The surface this nanobody covered was a patch where a beta strand, neighbouring helices and a short loop came together, much of it hydrophobic, with acidic side chains around it. It belonged to our target, an adaptor protein ClpS core domain-containing protein from Kutzneria.

The target sequence was: MTAFRVVAYNDLHSEDAVVADVLNRVCGLPLADAVALTRQINLAGQATVGLAETRADAEVIAARMIGFGLRPVIERNTP

The starting nanobody was: DVQLVESGGGLVQPGGSLRLSCAASGFTFSSYSMGWFRQAPGKEREFIGAINGGISFKYYAISERGRFTISRDNSKNTLYLQMNSLRPEDTAVYYCAAIDPRTYNISDIDDVDYWGQGTLVTVSS

The two are predicted to dock like this:
């Protein structure tokens, strides 16, 4: 089972279009899902972007997101 | 020649589980992003989830929460889809997909480089 999740929080630094573009092009989500996830981040304050087996792999994705101005958090994916 | 061959489909009762496999050949499996799609009768092909090439980062369509698990075994050039708690609405042809990650989006159906032939999953009493 996948041990870590990468979570995007509403940080007010980025426009919705930029967030959706990063989720689509950098994280690889379908455009419709990237738009929907961006809305979820705005309404609920956060959304899980994806999963990684190790913290190191989660950190690679998080670092890419940070490079485009997002503020991800890595959380252990527990029951 | 590039080939993606899905297997493991079949008839299963509601609440059951099924594991699909996609055997890949003809390209450097570990460097490609791999994903699963499905197409129910009369509906458009829809994204289920994917694993990025090079690293083990995976993501799922928002509608696919907690019942499906994607994994890959690079030593066997095989992508897997574990499906649990199956419902009649999961009845569809399931497709394996591959894309060179340098072209950015496995999730865009028009950007997929290679498709498998599909394997039929029927969930019925």
């Amino acid at each position: 089972m996948t041990a870590f999740r990468v979570v995007a929080y509403n940080d007010l630094h980025s426009e919705d279009a930029v967030v959706a573009d990063v989720l689509n092009r950098v994280c690889g989500l379908p455009l419709a899902d990237a738009v929907a996830l961006t809305r979820q981040i705005n309404l609920a304050g956060q959304a899980t972007v994806g999963l990684a087996e190790t913290r190191a792999d989660a950190e690679v994705i998080a670092a890419r997101m940070i490079g485009f101005g997002l503020r991800p958090v890595i959380e252990r994916n527990t029951p | 020649d590039v080939q993606l061959v899905e297997s493991g489909g079949g008839l299963v009762q509601p609440g059951g589980s099924l594991r699909l496999s996609c055997a890949a050949s003809g390209f450097t499996f570990s460097s490609y992003s791999m994903g699963w799609f499905r197409q129910a009768p009369g509906k458009e092909r829809e994204f289920i989830g994917a694993i990025n090439g090079g690293i083990s980062f995976k993501y799922y369509a928002i509608s696919e929460r907690g019942r499906f698990t994607i994994s890959r075994d690079n030593s066997k050039n095989t992508l897997y889809l574990q499906m649990n708690s199956l419902r009649p609405e999961d009845t569809a042809v399931y497709y394996c997909a591959a894309i060179d990650p340098r072209t950015y989006n496995i999730s865009d159906i028009d950007d997929v480089d290679y498709w498998g032939q599909g394997t039929l999953v029927t969930v019925s009493s």

Every structure and outcome I describe came from prediction, and none from measurement. Numbering runs sequentially along each chain, without an antibody scheme.

At the start, the binder's CDR2 lay along the target's strand, with Lys58 hydrogen-bonded backbone to backbone with target Leu51. Ser107 in CDR3 met the loop at target Gly28 to Pro30. From the framework, Phe47 touched target Pro30, and Ile62 rested on a target helix.

We begin with Tyr59 to Ser in CDR2 and Ile109 to Glu in CDR3. The way I see it, the pair was a predicted gain for binding. The tyrosine had lain against target Gly28 and Leu29 and hydrogen-bonded to the Gly28 backbone, whereas serine bonded to the backbone of target Cys27. Position 109 had no lasting contact either way. Elsewhere, the binder picked up packing against target Arg25, Cys27 and Gly28, and lost some against Thr2 and Val49. Neither mutation could be credited alone, and both went into the parent sequence, the best design so far.

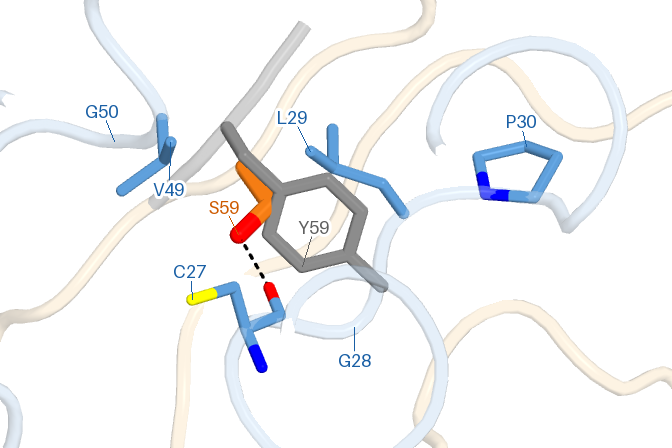
Tyr59 to Ser is shown with the old side chain gray, the new one orange, and target residues including Cys27, Gly28 and Leu29 blue. In every panel, a dashed line is a polar contact in that particular model; the discussion ignores those that don't recur across predictions.

The next variant combined Ile55 to Thr and Phe57 to Met in CDR2 with Asn105 to Asp in CDR3. It would seem that these left predicted affinity far lower. Ile55 had covered Asp57, Val60 and Ile61 on a target helix, Phe57 had nestled among target Val6, Cys27, Gly50, Leu51 and Ile61, and Asn105 had touched target Arg25. The variant could not be placed reliably, so I can only infer that a polar threonine and a flexible methionine suited that hydrophobic surface poorly. The parent sequence stayed.

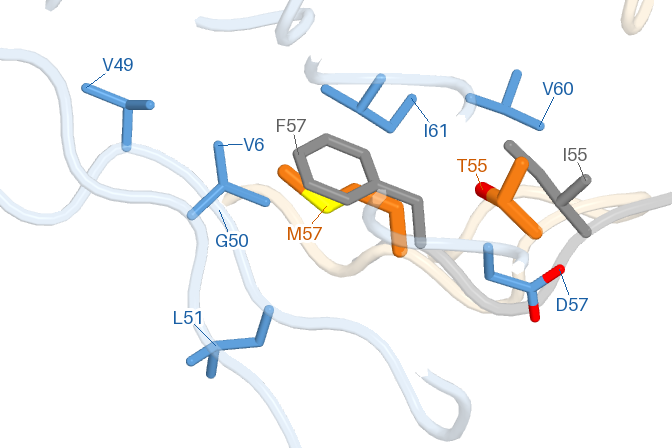
Phe57 to Met and Ile55 to Thr are shown near target Val6, Leu51, Val60 and Ile61.

Then came Ile55 to Val and Phe57 to Gln, with Tyr104 to Lys in CDR3. Against the parent sequence, the prediction came out far worse, and no dependable pose emerged. Valine shortened the side chain on the target helix, and glutamine put an amide where the ring had sat. Tyr104 had touched target Val26 and Arg64, so lysine may also have met charge repulsion. None was kept.

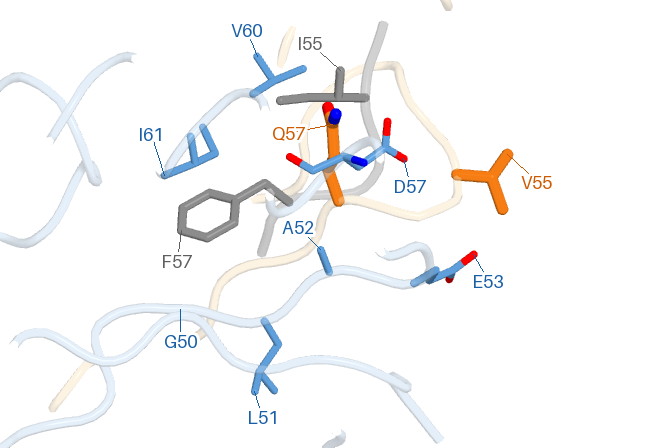
Phe57 to Gln and Ile55 to Val are laid onto the parent pose beside target Leu51, Val60 and Ile61.

Ile99 to Ala, in CDR3, was tried alone. This substitution enhanced predicted affinity for the target. Neither side chain made steady contact with it. Binder Lys58 gained packing against target Thr2 and Leu51, while CDR3 gave up packing against target Arg25, Val26 and Gly28. Those contacts did not really explain the gain, although a smaller residue may have let the loop settle differently. Ala99 joined the parent sequence.

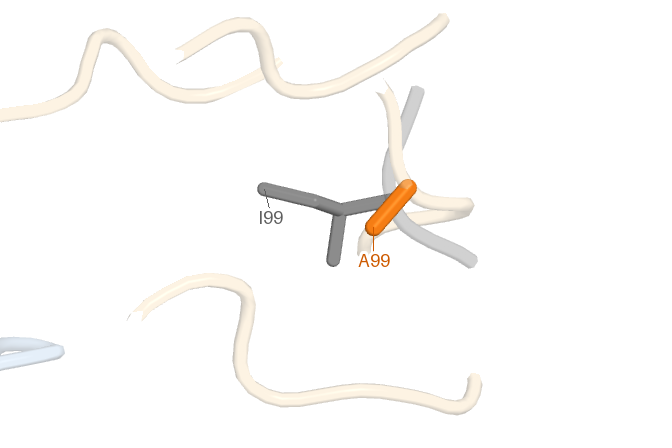
Ile99 to Ala is shown, with no target residue near enough to draw.

Back in CDR2, a variant carried Ser56 to Val, Phe57 to Thr and Ser59 to Val. Following these mutations, the nanobody was predicted to bind far more weakly. Ser56 had hydrogen-bonded to target Asp57 and the Glu53 backbone, and Ser59 to the backbone of target Cys27. Valine has no hydroxyl for such bonds, and threonine could hardly fill the space of a phenyl ring. Without a trustworthy pose I could not separate these possible costs, and the variant was dropped.

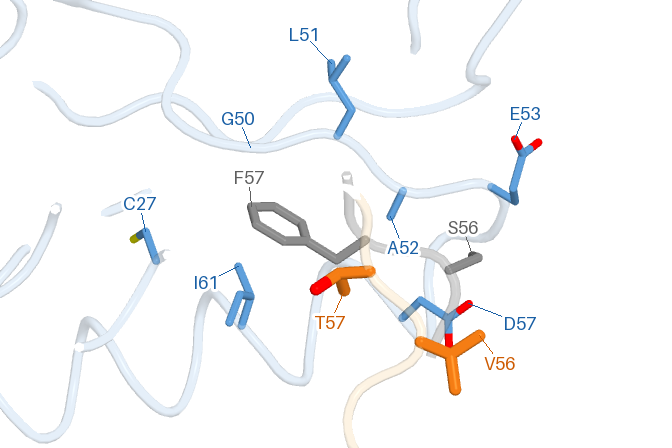
Phe57 to Thr and Ser56 to Val are shown with target Cys27, Glu53, Asp57 and Ile61.

Now take Lys58 to Ile, Ser59 back to Tyr, and Asn105 to Pro. As I read it, this set was a gain for modelled binding. Ile58 kept the backbone bond to target Leu51 but lost lysine's packing there and its contacts with target Thr2. Tyr59 exchanged serine's bond to target Cys27 for packing on Gly28 and Leu29. Pro105 rested against target Arg25 and Gly28, where asparagine had by then been bonding to the backbone of target Asn24. Binder Phe57 also regained target Val49, and binder Ser56 rearranged its hydrogen bonds. Isoleucine favors extended backbones and proline stiffens loops, so a better-held shape was one possible reason. All three entered the parent sequence.

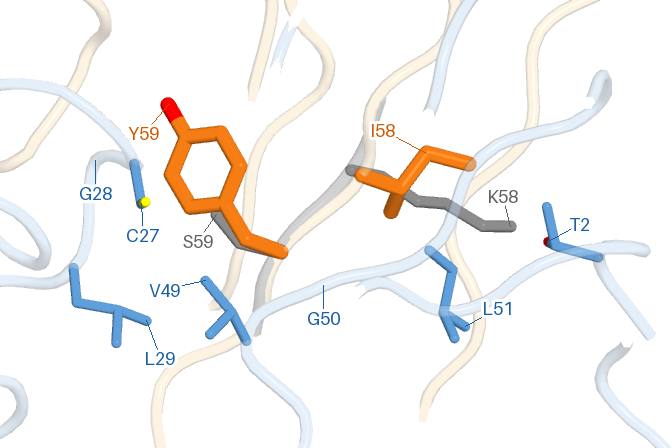
Ser59 to Tyr and Lys58 to Ile are shown with target Thr2, Gly28, Leu29 and Leu51.

Another variant paired Ser56 to Val with Ser107 to Tyr in CDR3. These appeared to leave computed affinity much lower. In the parent sequence, Ser56 held target Glu53 through both backbone and side chain, and its backbone also bonded to target Asp57. Ser107 sat against target Gly28. No convincing complex was found, perhaps because valine removed a useful hydroxyl or because tyrosine crowded the target loop. Both were discarded.

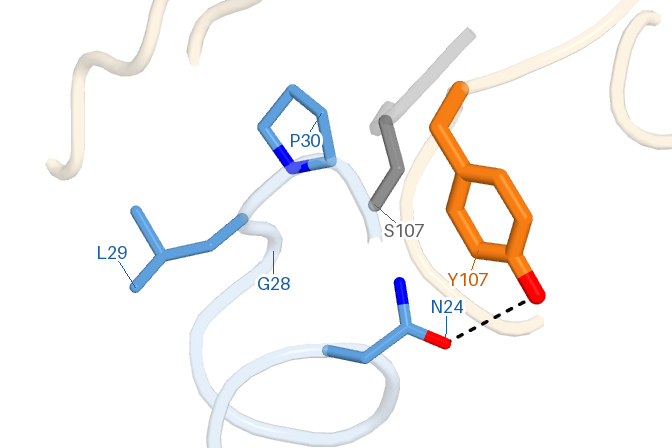
Ser107 to Tyr is shown beside target Asn24, Gly28, Leu29 and Pro30.

For Tyr59 to Phe with Pro105 to Leu, the predicted comparison with the parent sequence read far worse. Tyr59 had lain on target Gly28 and Leu29, and Pro105 on target Arg25 and Gly28. The variant's placement was uncertain. Phenylalanine removed only a hydroxyl, while leucine added bulk and freed the backbone, but either could have mattered. The parent sequence stood.

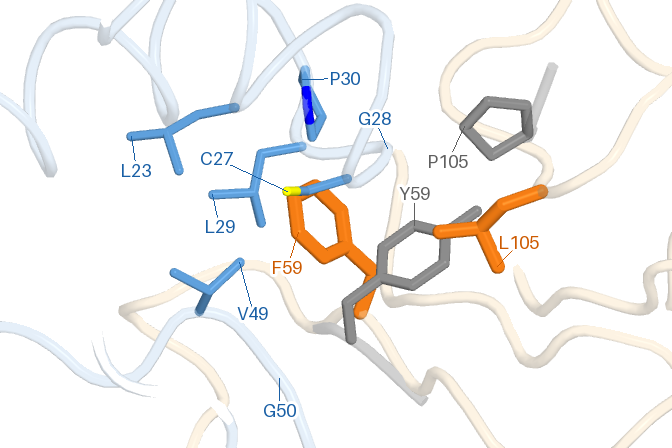
Tyr59 to Phe and Pro105 to Leu are laid onto the parent pose near target Cys27, Gly28 and Leu29.

Next were Ile55 to Tyr and Phe57 to Leu. These substitutions sharply reduced expected affinity, gave no reliable pose, and were not retained. Both original residues had packed against target Ile61 and its neighbours, and both replacements still offered nonpolar surface. I suspect that shape mattered too, with tyrosine too large for the helix face or leucine too small for the ring's site.

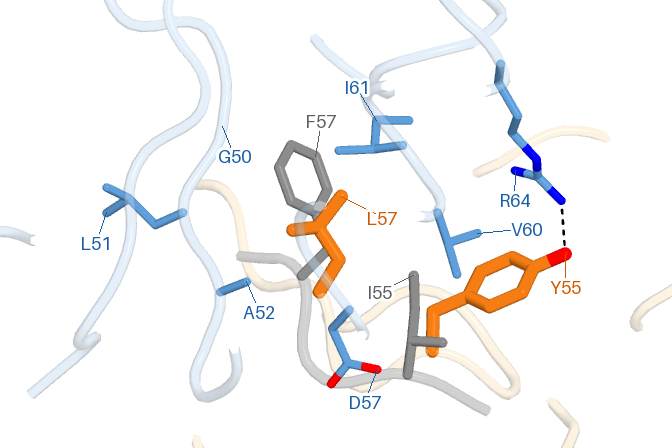
Phe57 to Leu and Ile55 to Tyr are shown with target Leu51, Val60, Ile61 and Arg64.

Following Ser56 to Gly and Ile58 to Lys, the binder was expected to hold the target much more weakly. The original residues had made backbone bonds to target Glu53 and Leu51, respectively, and the variant found no clear docking position. Lysine had been compatible with the interface earlier, which made me suspect glycine's flexibility and missing hydroxyl, though the pair did not isolate that. Neither was carried forward.

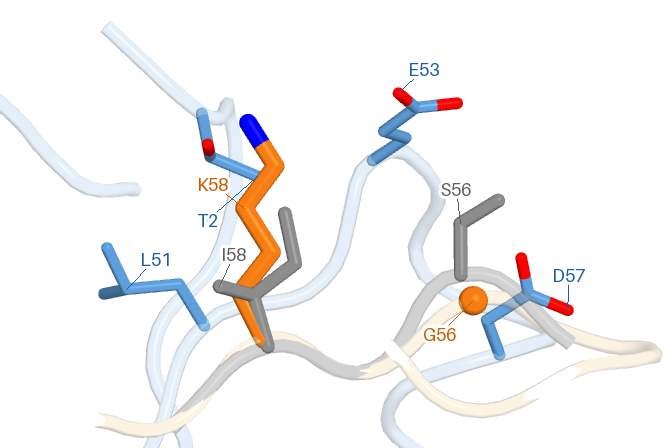
Ser56 to Gly and Ile58 to Lys are laid onto the parent pose beside target Thr2, Leu51, Glu53 and Asp57.

Consider Ile55 to Thr, Ser56 to Thr and Tyr59 to Trp. To my eye, these were a large predicted loss for binding. Thr55 still touched target Asp57 but no longer Val60 or Ile61. Thr56 hydrogen-bonded to target Glu53 and Asp57, though without the backbone pairing to Glu53. Trp59 kept tyrosine's contacts and reached on to target Pro30, Leu37 and Val49. Meanwhile, binder Phe57 lost target Cys27, and binder Ile62 lost target Ala36. The larger ring's reach apparently did not make up for poorer fit elsewhere, and the parent sequence remained.

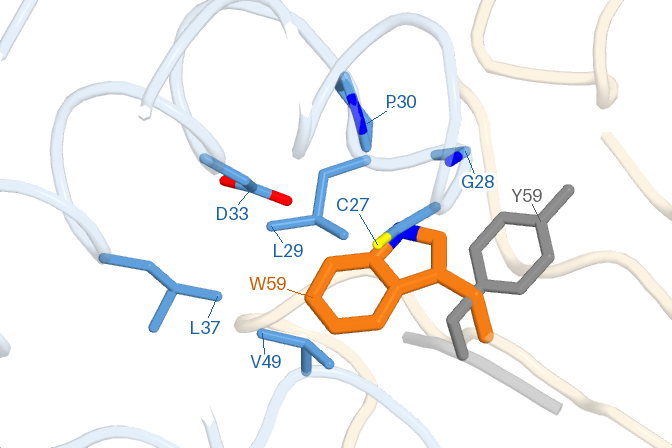
Tyr59 to Trp is shown among target Gly28, Leu29, Pro30, Leu37 and Val49.

Ser56 to Gly then returned with Pro105 to Gln. It would seem that they left modelled affinity far lower. The hydroxyl that had bonded to target Glu53 was gone, as was the ring against target Arg25 and Gly28. Both mutations could also have loosened their loops, although there was no firm pose in which to check. The variant was set aside.

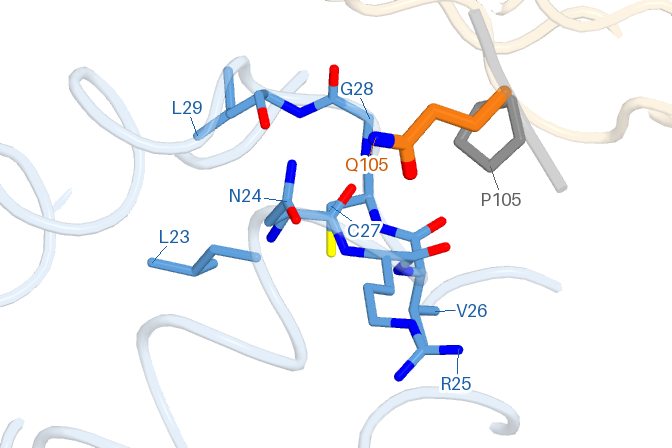
Pro105 to Gln is laid onto the parent pose near target Asn24, Arg25 and Gly28.

Ser56 to Leu and Tyr59 to Leu came with Ile106 to Leu in CDR3. Compared with the parent sequence, this variant was computed to be far worse, with no settled binding mode. Leucine could neither copy serine's side-chain bond to target Glu53 nor offer tyrosine's flat face to target Gly28 and Leu29. Ile106 had only grazed target Gly28, making it a less obvious suspect. Nothing was kept.

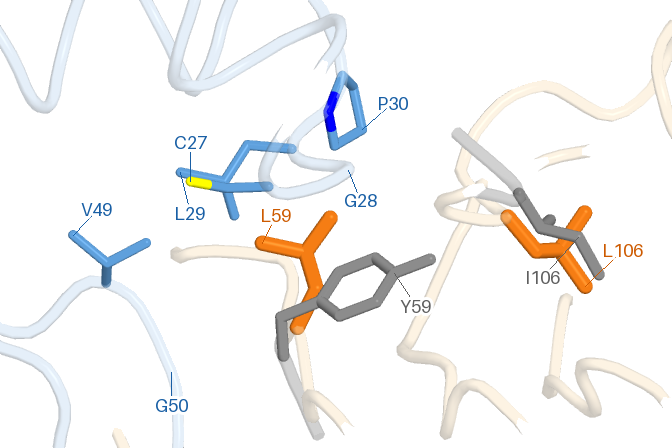
Tyr59 to Leu and Ile106 to Leu are laid onto the parent pose beside target Gly28, Leu29 and Pro30.

The substitutions Ser56 to Trp and Pro105 to His greatly reduced predicted affinity. Tryptophan brought a bulky ring to where serine had fitted beside target Glu53 and Asp57, and histidine removed proline's constraint beside target Arg25. Crowding seemed plausible, but the complex was too uncertain to show it. The parent sequence was unchanged.

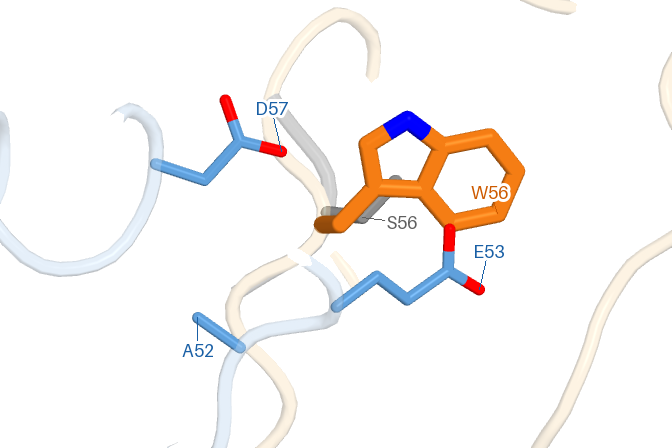
Ser56 to Trp is laid onto the parent pose next to target Ala52, Glu53 and Asp57.

Following Ile58 to Leu alone, the nanobody was predicted to bind far more weakly. The backbone bond to target Leu51 survived, and the only contact lost was between binder Tyr59 and target Leu29. That hardly explained so large a drop. Isoleucine branches closer to the backbone and may have held this stretch in a more suitable shape, although unbranched lysine had served in earlier designs. Ile58 stayed.

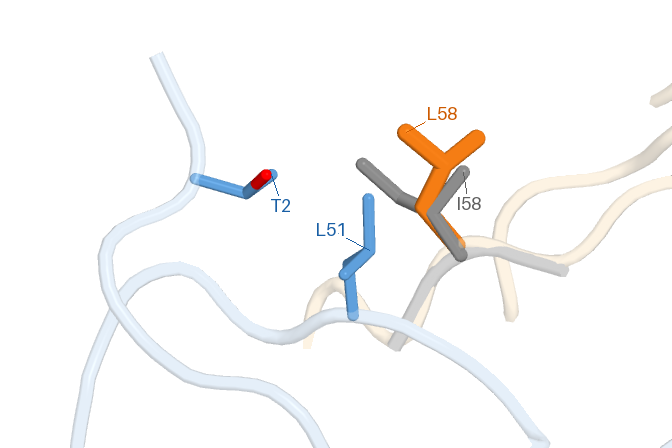
Ile58 to Leu is shown with target Thr2 and Leu51.

A further variant combined Ile55 to Tyr, Ile58 to Asn and Pro105 to Gln. The way I see it, this was a heavy loss for predicted binding. It altered the residues that had covered target Val60 and Ile61, paired with target Leu51, and touched target Arg25 and Gly28. Extra bulk on the helix or a less constrained backbone could have contributed, but no credible pose distinguished them. It was not adopted.

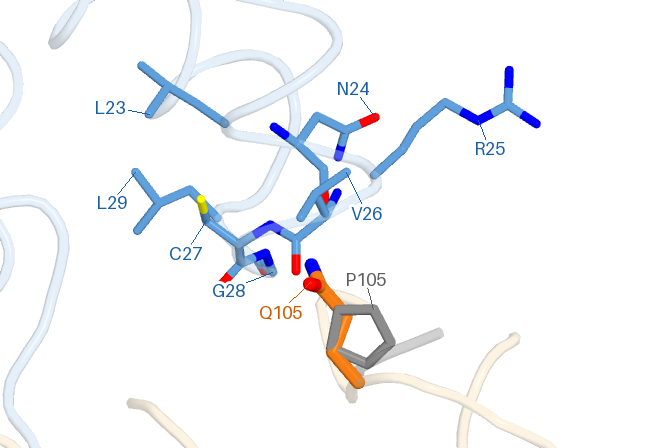
Pro105 to Gln is laid onto the parent pose alongside target Arg25, Val26 and Gly28.

The best design overall therefore carried Lys58 to Ile, Ile99 to Ala, Asn105 to Pro and Ile109 to Glu, with Tyr59 restored. It was predicted to bind far better than the starting nanobody, through a confidently modelled interface.

Its sequence was: DVQLVESGGGLVQPGGSLRLSCAASGFTFSSYSMGWFRQAPGKEREFIGAINGGISFIYYAISERGRFTISRDNSKNTLYLQMNSLRPEDTAVYYCAAADPRTYPISDEDDVDYWGQGTLVTVSS

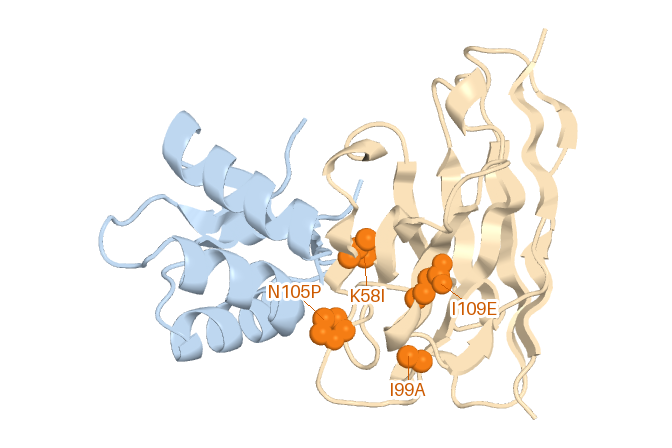
The whole final complex is shown with the target pale blue, the binder pale orange, and side chains that differ from the start as orange spheres.

So what did this target want? The predictions favored a closely fitted CDR2, with hydrophobic Ile55 on the target helix, small, hydrogen-bonding Ser56 beside target Glu53 and Asp57, and aromatic Phe57 in the hydrophobic patch between strand and helices. They favored beta-branched Ile58, pairing its backbone with target Leu51, and kept Tyr59 on the target loop, although serine there also featured in a gain. In CDR3 they favored a small Ala99 away from the interface, and the best combination placed compact Pro105 and Ser107 near target Gly28. Framework Phe47 and Ile62 added packing, while framework Arg65 bonded to the backbone of target Thr48 and Val49.

The predictions disfavored leucine at binder position 58, and every variant that replaced Ile55, Ser56, Phe57 or Pro105, though those replacements always came with other mutations. On this surface, they favored keeping the close fit and backbone pairing over adding bulk or flexibility.